The target is proteasome assembly chaperone 3 from chalcid wasps (Chalcidoidea), possibly a single domain of the protein. The binder is an antibody Fv, with its heavy and light chains each numbered sequentially.

Target sequence: MLSKSCAVIINDNHTDIVVNVYSNRVFLVLSQYKKLGSLVTVAKESVLREFNSDVYSTKVIFGKDEPEIHAASRYIAGELNFDKPLLVSICLKDFQVETLRAVVKAVKKIKPS

Starting design: VH: QVQLVQSGAEVKKPGSSVKVSCKASGGSISDSVISWVRQAPGQGLEWMGWILPIVGLTNYAQKFQGRVIITADESSNTAYMELNSLKSEDTAVYYCAKPQEIRDPETGNYSEKGLGIWGQGTMVTVSS VL: DIVLTQTPLSLPVSLGDQASISCRSSQSLVYSSGNTYLHWYLQKPGQSPKLLIYKVSNRLSGVPDRFSGSGSGTDFTLKISRVEAEDLGVYFCSQVSLDGIITFGAGTKLELK

Here is the predicted structure of the unmutated complex.
């Protein structure tokens, strides 16, 4: 397991970010207020060979299940493009596009390769 | 349909430990949060903790922190709960449980909600 | 931890009666989306608990329509329109916190007069 972490301020909110790379998946922790939040599994599906875009399926396996959490998880997965399935522990004060872009930027600085 | 089958009843002395198993059939435990809940005779339900087996992530109720160890073995599709330093007030039925998978028909999104699948329970009696 | 207080603790009924069980939380259970993650369980004598209703008002498949859940914020109610013998047992409410902690109410025993 390879682990990288950082803490950043996003819109005045302290945000802890952890990237743990396992042999079979990436475990990404995105935590404001040092809370667990929701656990989301994200997997790439490629049902359309004619397009250059990936489709992601999501499942909230624990915690709050809201459409914005699914949308945020898909966005983050697409922007980070890990070569493994993603597990996300996500607890953000808001899911505005500005917040998600800042999260992705911070993760990109610490993710391996 | 997923089923959870637990190990048999146990009688223990104070100060000892117990390890209860919870084997799943009809589905994998790897990407589900498996909870342990106990019920003392005539009492309500008390959540002890959970595990997400695929990454070994655990969360324990504060009351049991330091005494409970929840583990999983993906190859045998089995979760375990070990409770140490047993006391007479630990006499209870111990359940494992996992969430019910729900698909939202409007969005197509999947989630696991509540504790929809329960083991049969394991009676642990602590007496001298 | 979020405390769930159920009333009454014992509810004697005659078959065919309407029954009403209350669950009050120590904190609001409504999060940013307006969704509320409160669930109801029935434990019949000698059996494991059984999930009846998730997210306040959604009946699980196979649960009769005489069961209904309602409420918001801190106050929640489970109603049974016409109690049948198979409805007897102990009812629990439950919630999941952002810390990933599950709590249960103390239970309400529905029993014959």

The site on the target centers on the strand from T58 to F62 and the loop and helix that follow, including K64, D65, E66, H70 and R74. Beside them lie a patch formed by Y22, R25, F27 and L87 and a loop carrying K35 to G37. All structures and binding effects described here are computed predictions, not measurements.

The first variant combines heavy E101H with light N35H and I102S. In the starting baseline, heavy E101 forms a salt bridge with target K59, light N35 grazes target D65 and E66, and light I102 packs against target F62. The variant ranks worse. Heavy H101 still touches K59 and hydrogen-bonds to the target V60 backbone, but the salt bridge is gone, light S102 has no steady contact, and the pose shifts. Either loss could contribute.

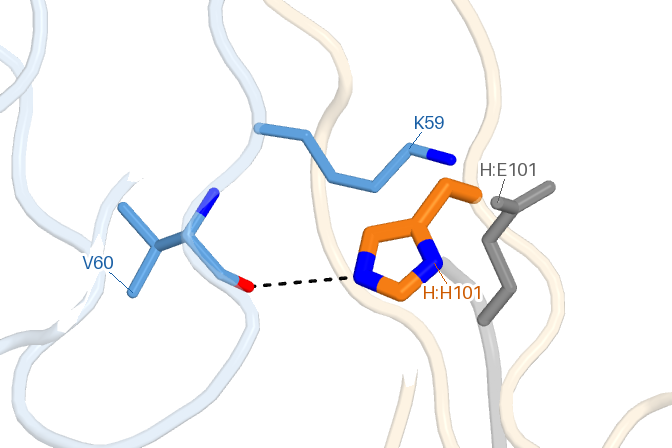
Heavy E101H beside target K59 and V60, with the old side chain in gray, the new one in orange and target residues in blue. In every panel, a dashed line is a polar contact in that particular model; the text counts only contacts that most of the models share.

Heavy Y110F and S111H are tested with light Y37P. Heavy Y110 pairs with the target V60 backbone and lies against K59, while heavy S111 and light Y37 both hydrogen-bond to target D65, the latter also to E66. Predicted binding is far weaker, and the complex cannot be modelled reliably. Disrupted bonding to the acidic loop is a plausible cause, as is distortion by the proline.

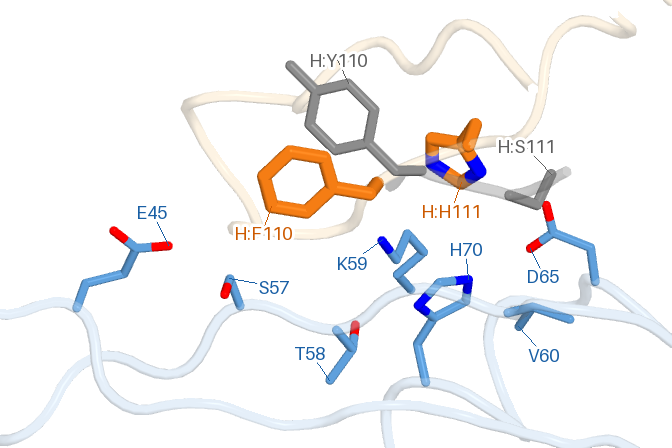
Heavy Y110F and S111H with target K59, V60, D65 and H70.

Heavy N109Y replaces an asparagine that touches target H70 and hydrogen-bonds to R74. The ranking is about the same. The tyrosine keeps both interactions and adds packing on R74, but the backbone bond from heavy Y110 to target V60 is lost, which may offset the gain. The baseline stands.

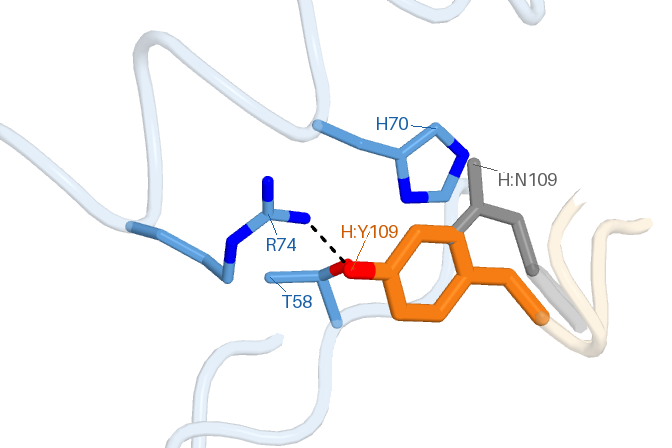
Heavy N109Y near target T58, H70 and R74.

Light S33A removes a hydroxyl bonded to target E66. Predicted binding is essentially unchanged, and the mutation is not kept. The alanine rests against E66 while light S32 takes up a hydrogen bond to it, suggesting that a neighbor can fill this role.

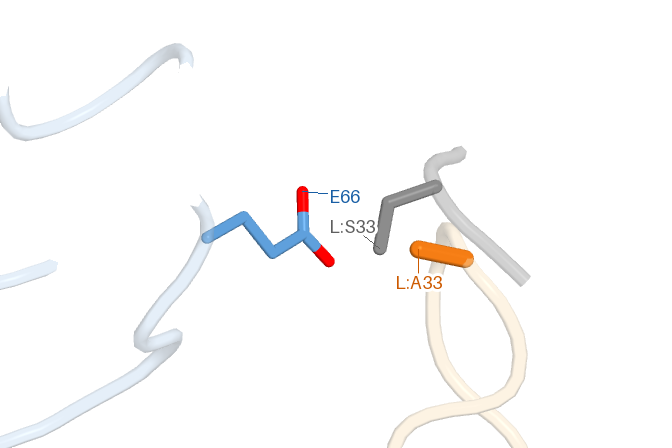
Light S33A next to target E66.

Heavy V55I enlarges a CDR-H2 residue seated among target Y22, R25, F27 and L87. This variant ranks better and becomes the baseline. Isoleucine has the same partners, so its extra carbon probably fills this largely hydrophobic patch more completely. Elsewhere, light L98 gains contact with target C91.

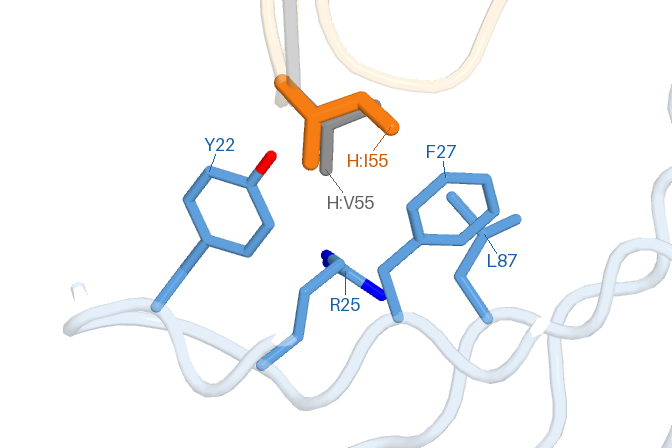
Heavy V55I among target Y22, R25, F27 and L87.

Heavy N109Y is next combined with light D99F and G100V. Heavy N109 bonds to target R74, light D99 forms a salt bridge with target K35, and light G100 only brushes target L36 and F62. The combination ranks worse. Light F99 packs on target Y33, K35 and C91, and light V100 on target L36, G37 and F62. The added packing apparently fails to repay the lost interactions, which include the K35 salt bridge, the R74 hydrogen bond and the backbone bond from heavy E112 to target V60.

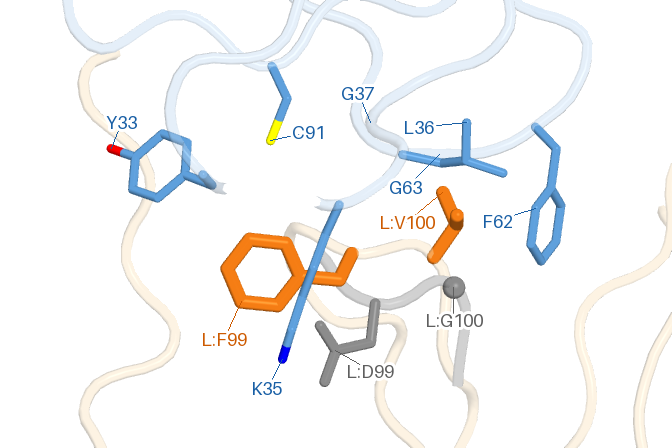
Light D99F and G100V with target Y33, K35, L36, G37, F62 and C91.

Another variant joins heavy Y110W to light Y31N and S33D. Heavy Y110 runs along target K59 and V60, light Y31 lies against target K64, E66 and I69, and light S33 bonds to E66. The result is much weaker predicted binding. The tryptophan keeps the strand contacts and adds a backbone bond to target T58, but light N31 has no steady partner and light D33 touches K64 instead of E66. Losing the aromatic ring and adding negative charge near the acidic loop are both possible causes.

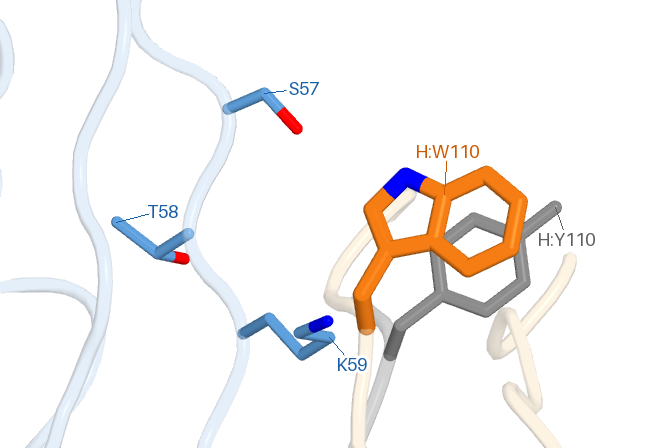
Heavy Y110W alongside target S57, T58 and K59.

Light D99F alone replaces the aspartate paired with target K35. It ranks far worse. Phenylalanine still touches the lysine but cannot balance its charge, and light L98 also loses contact with it. The salt bridge therefore appears to be an important anchor for CDR-L3.

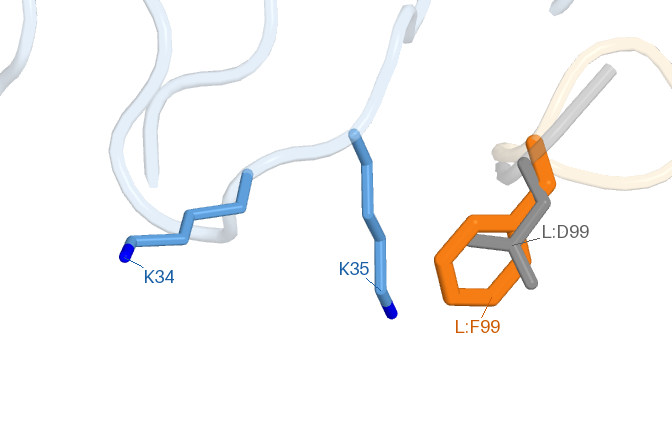
Light D99F beside target K34 and K35.

Heavy L52R and E101I are introduced with light Y31L. Heavy L52 packs on target I61 and L87, heavy E101 pairs with target K59, and light Y31 contacts target K64, E66 and I69. Predicted binding falls sharply, and no dependable pose emerges. Arginine is likely a poor fit for a hydrophobic surface, and isoleucine cannot form the salt bridge, but the individual effects are unresolved.

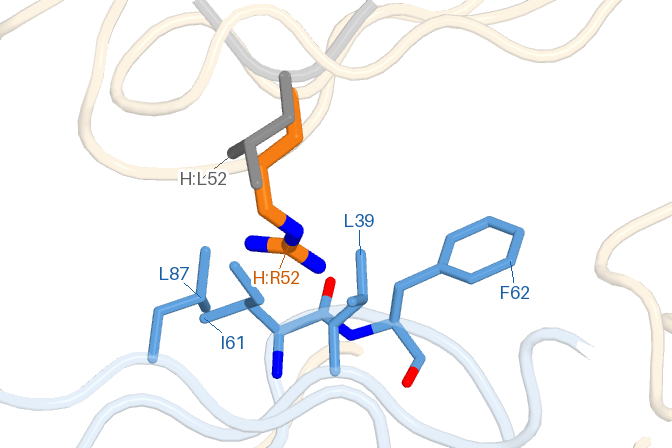
Heavy L52R, laid onto the baseline pose, with target L39, I61, F62 and L87.

Heavy N109Y is then grouped with heavy K113I and light I102V. Heavy N109 contacts target H70 and R74, heavy K113 forms a salt bridge with target D65, and light I102 now only skims target F62. Predicted binding is stronger, and all three mutations enter the baseline. The tyrosine spreads across target P67, H70 and R74, heavy I113 packs on D65, and light V102 has no steady contact. Light K55 now forms a salt bridge with D65 and light Y37 gains a hydrogen bond to it, which may compensate for the lost lysine. Since N109Y alone is neutral on the starting design, it cannot simply be given the credit.

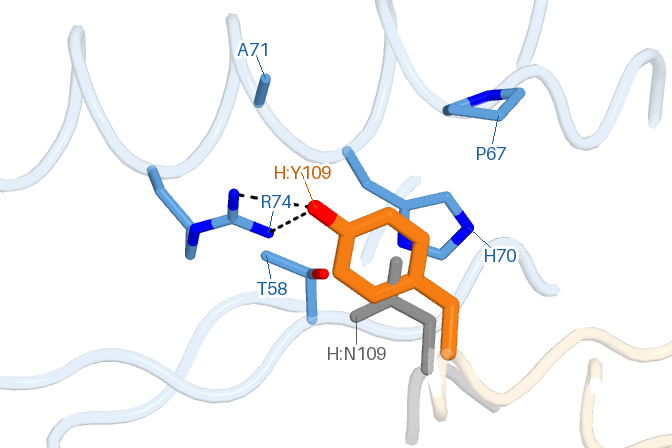
Heavy N109Y against target P67, H70 and R74.

Heavy D104N neutralizes a CDR-H3 residue that has no steady target contact. The variant ranks better and is adopted as the baseline. The asparagine hydrogen-bonds to target D65, including its backbone. Heavy E106 and T107 also gain contacts with target P67 and D65, respectively, although E106 comes close to the like-charged target E66 and heavy Y109 loses some packing. Replacing a carboxylate with a hydrogen-bond donor probably lets the loop approach this acidic surface.

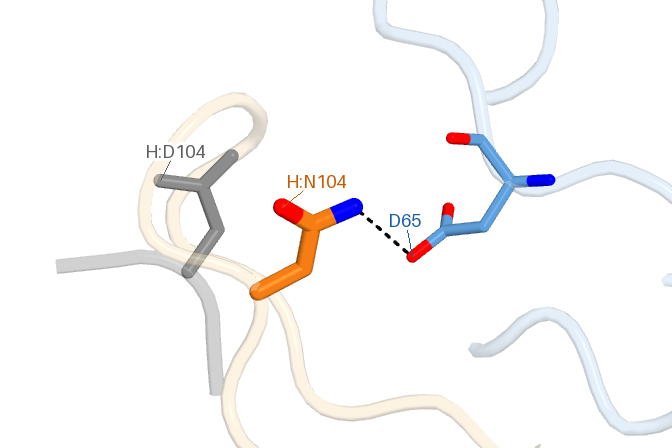
Heavy D104N next to target D65.

Light S97G, D99F and G100V are tested together in CDR-L3. Light S97 has no steady contact, D99 pairs with target K35, and G100 lies loosely by target L36 and F62. Predicted binding is weaker. The new glycine grazes target K64, and the phenylalanine and valine again pack along target K35 to G37. The K35 salt bridge is lost, as is one between heavy D31 and target R25, and these losses probably outweigh the packing.

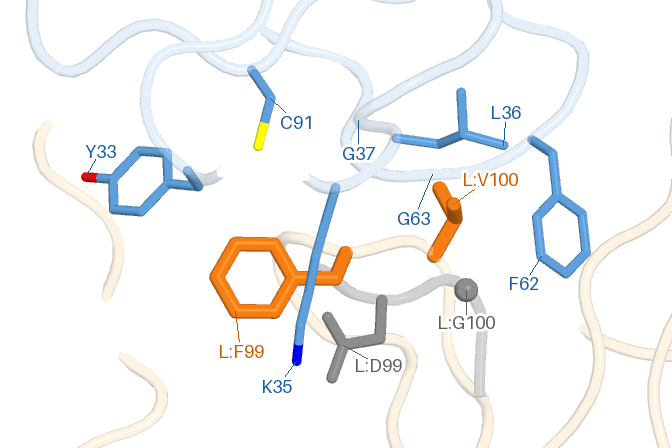
Light D99F and G100V with target Y33, K35, L36, G37, F62 and C91.

Light G100V by itself adds a side chain where glycine scarcely meets target L36 and F62. It ranks below the baseline. Valine packs on both, yet heavy D31 loses its salt bridge with target R25 and heavy E101 its packing on target K59. The added bulk may disturb the fit elsewhere, or the loop may need the backbone freedom of glycine.

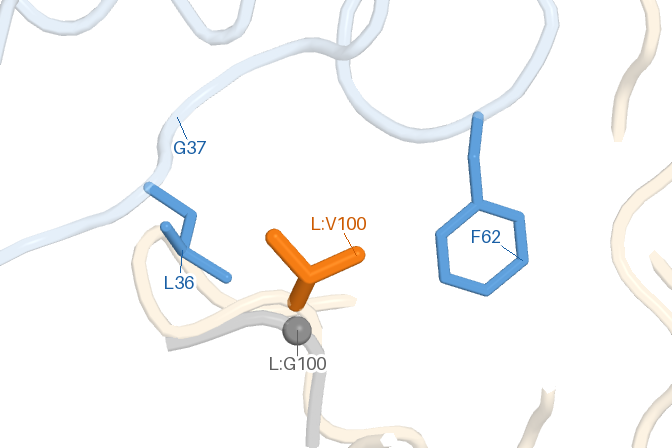
Light G100V near target L36, G37 and F62.

Heavy E106Y is combined with light V96D and G100V. Heavy E106 touches target P67 near E66, light V96 packs on target F62 and bonds through its backbone to K64, and light G100 brushes target L36 and F62. This variant ranks far worse. Heavy Y106 has no steady contact, light D96 only grazes target F62 and G63, and heavy N104 loses its bond to the target D65 backbone. Light V100 again packs on L36 and F62. Any relief of charge repulsion at heavy 106 seems outweighed by the other changes.

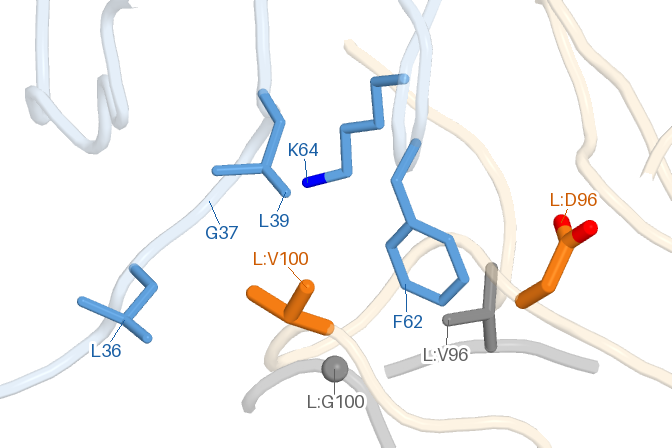
Light G100V and V96D with target L36, G37, L39, F62 and K64.

Light V96D alone puts a charge in place of the valine that meets target F62 and K64. Predicted binding weakens. The aspartate makes only marginal contact with F62 and G63, and light L98 loses its backbone bond to target L36 and its packing on K35 and C91. A carboxylate likely suits the face of F62 poorly and unsettles the adjoining loop.

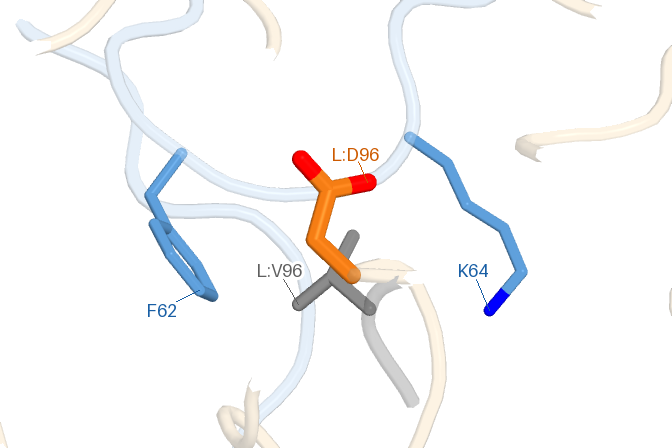
Light V96D beside target F62 and K64.

The best design overall carries heavy V55I, D104N, N109Y and K113I with light I102V. It ranks far better than the starting design, and its interface is predicted with confidence.

Final design: VH: QVQLVQSGAEVKKPGSSVKVSCKASGGSISDSVISWVRQAPGQGLEWMGWILPIIGLTNYAQKFQGRVIITADESSNTAYMELNSLKSEDTAVYYCAKPQEIRNPETGYYSEIGLGIWGQGTMVTVSS VL: DIVLTQTPLSLPVSLGDQASISCRSSQSLVYSSGNTYLHWYLQKPGQSPKLLIYKVSNRLSGVPDRFSGSGSGTDFTLKISRVEAEDLGVYFCSQVSLDGIVTFGAGTKLELK

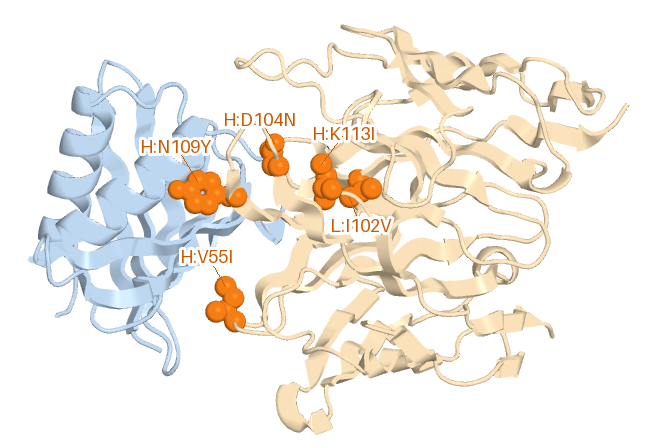
The final complex, with the target in pale blue, the binder in pale orange and the side chains that differ from the start as orange spheres.

The predictions favor a binder that covers the target's hydrophobic surfaces with well-sized nonpolar side chains. Heavy I55 suits the Y22, F27 and L87 patch, heavy L52 covers I61 and L87, and heavy V33, heavy W50 and light V96 meet F62. Backbone hydrogen bonds run from heavy E112 to target V60 and from light L98 to target L36 and G37. The target's basic residues take acidic partners: light D99 at K35, which has the most direct support, heavy E101 and E112 at K59, and heavy D31 at R25. The acidic D65 and E66 favor hydrogen-bond donors, notably heavy N104, along with heavy S111 and light Y37. Light 33 tolerates alanine, and heavy 109 accepts asparagine or tyrosine at target H70 and R74.

The predictions argue against trading the K35 salt bridge for aromatic packing, placing an acid against target F62 or replacing light G100 with valine. With less certainty, because these changes occur only in combinations, they also discourage charge at heavy 52 and loss of the tyrosines at light 31 and 37.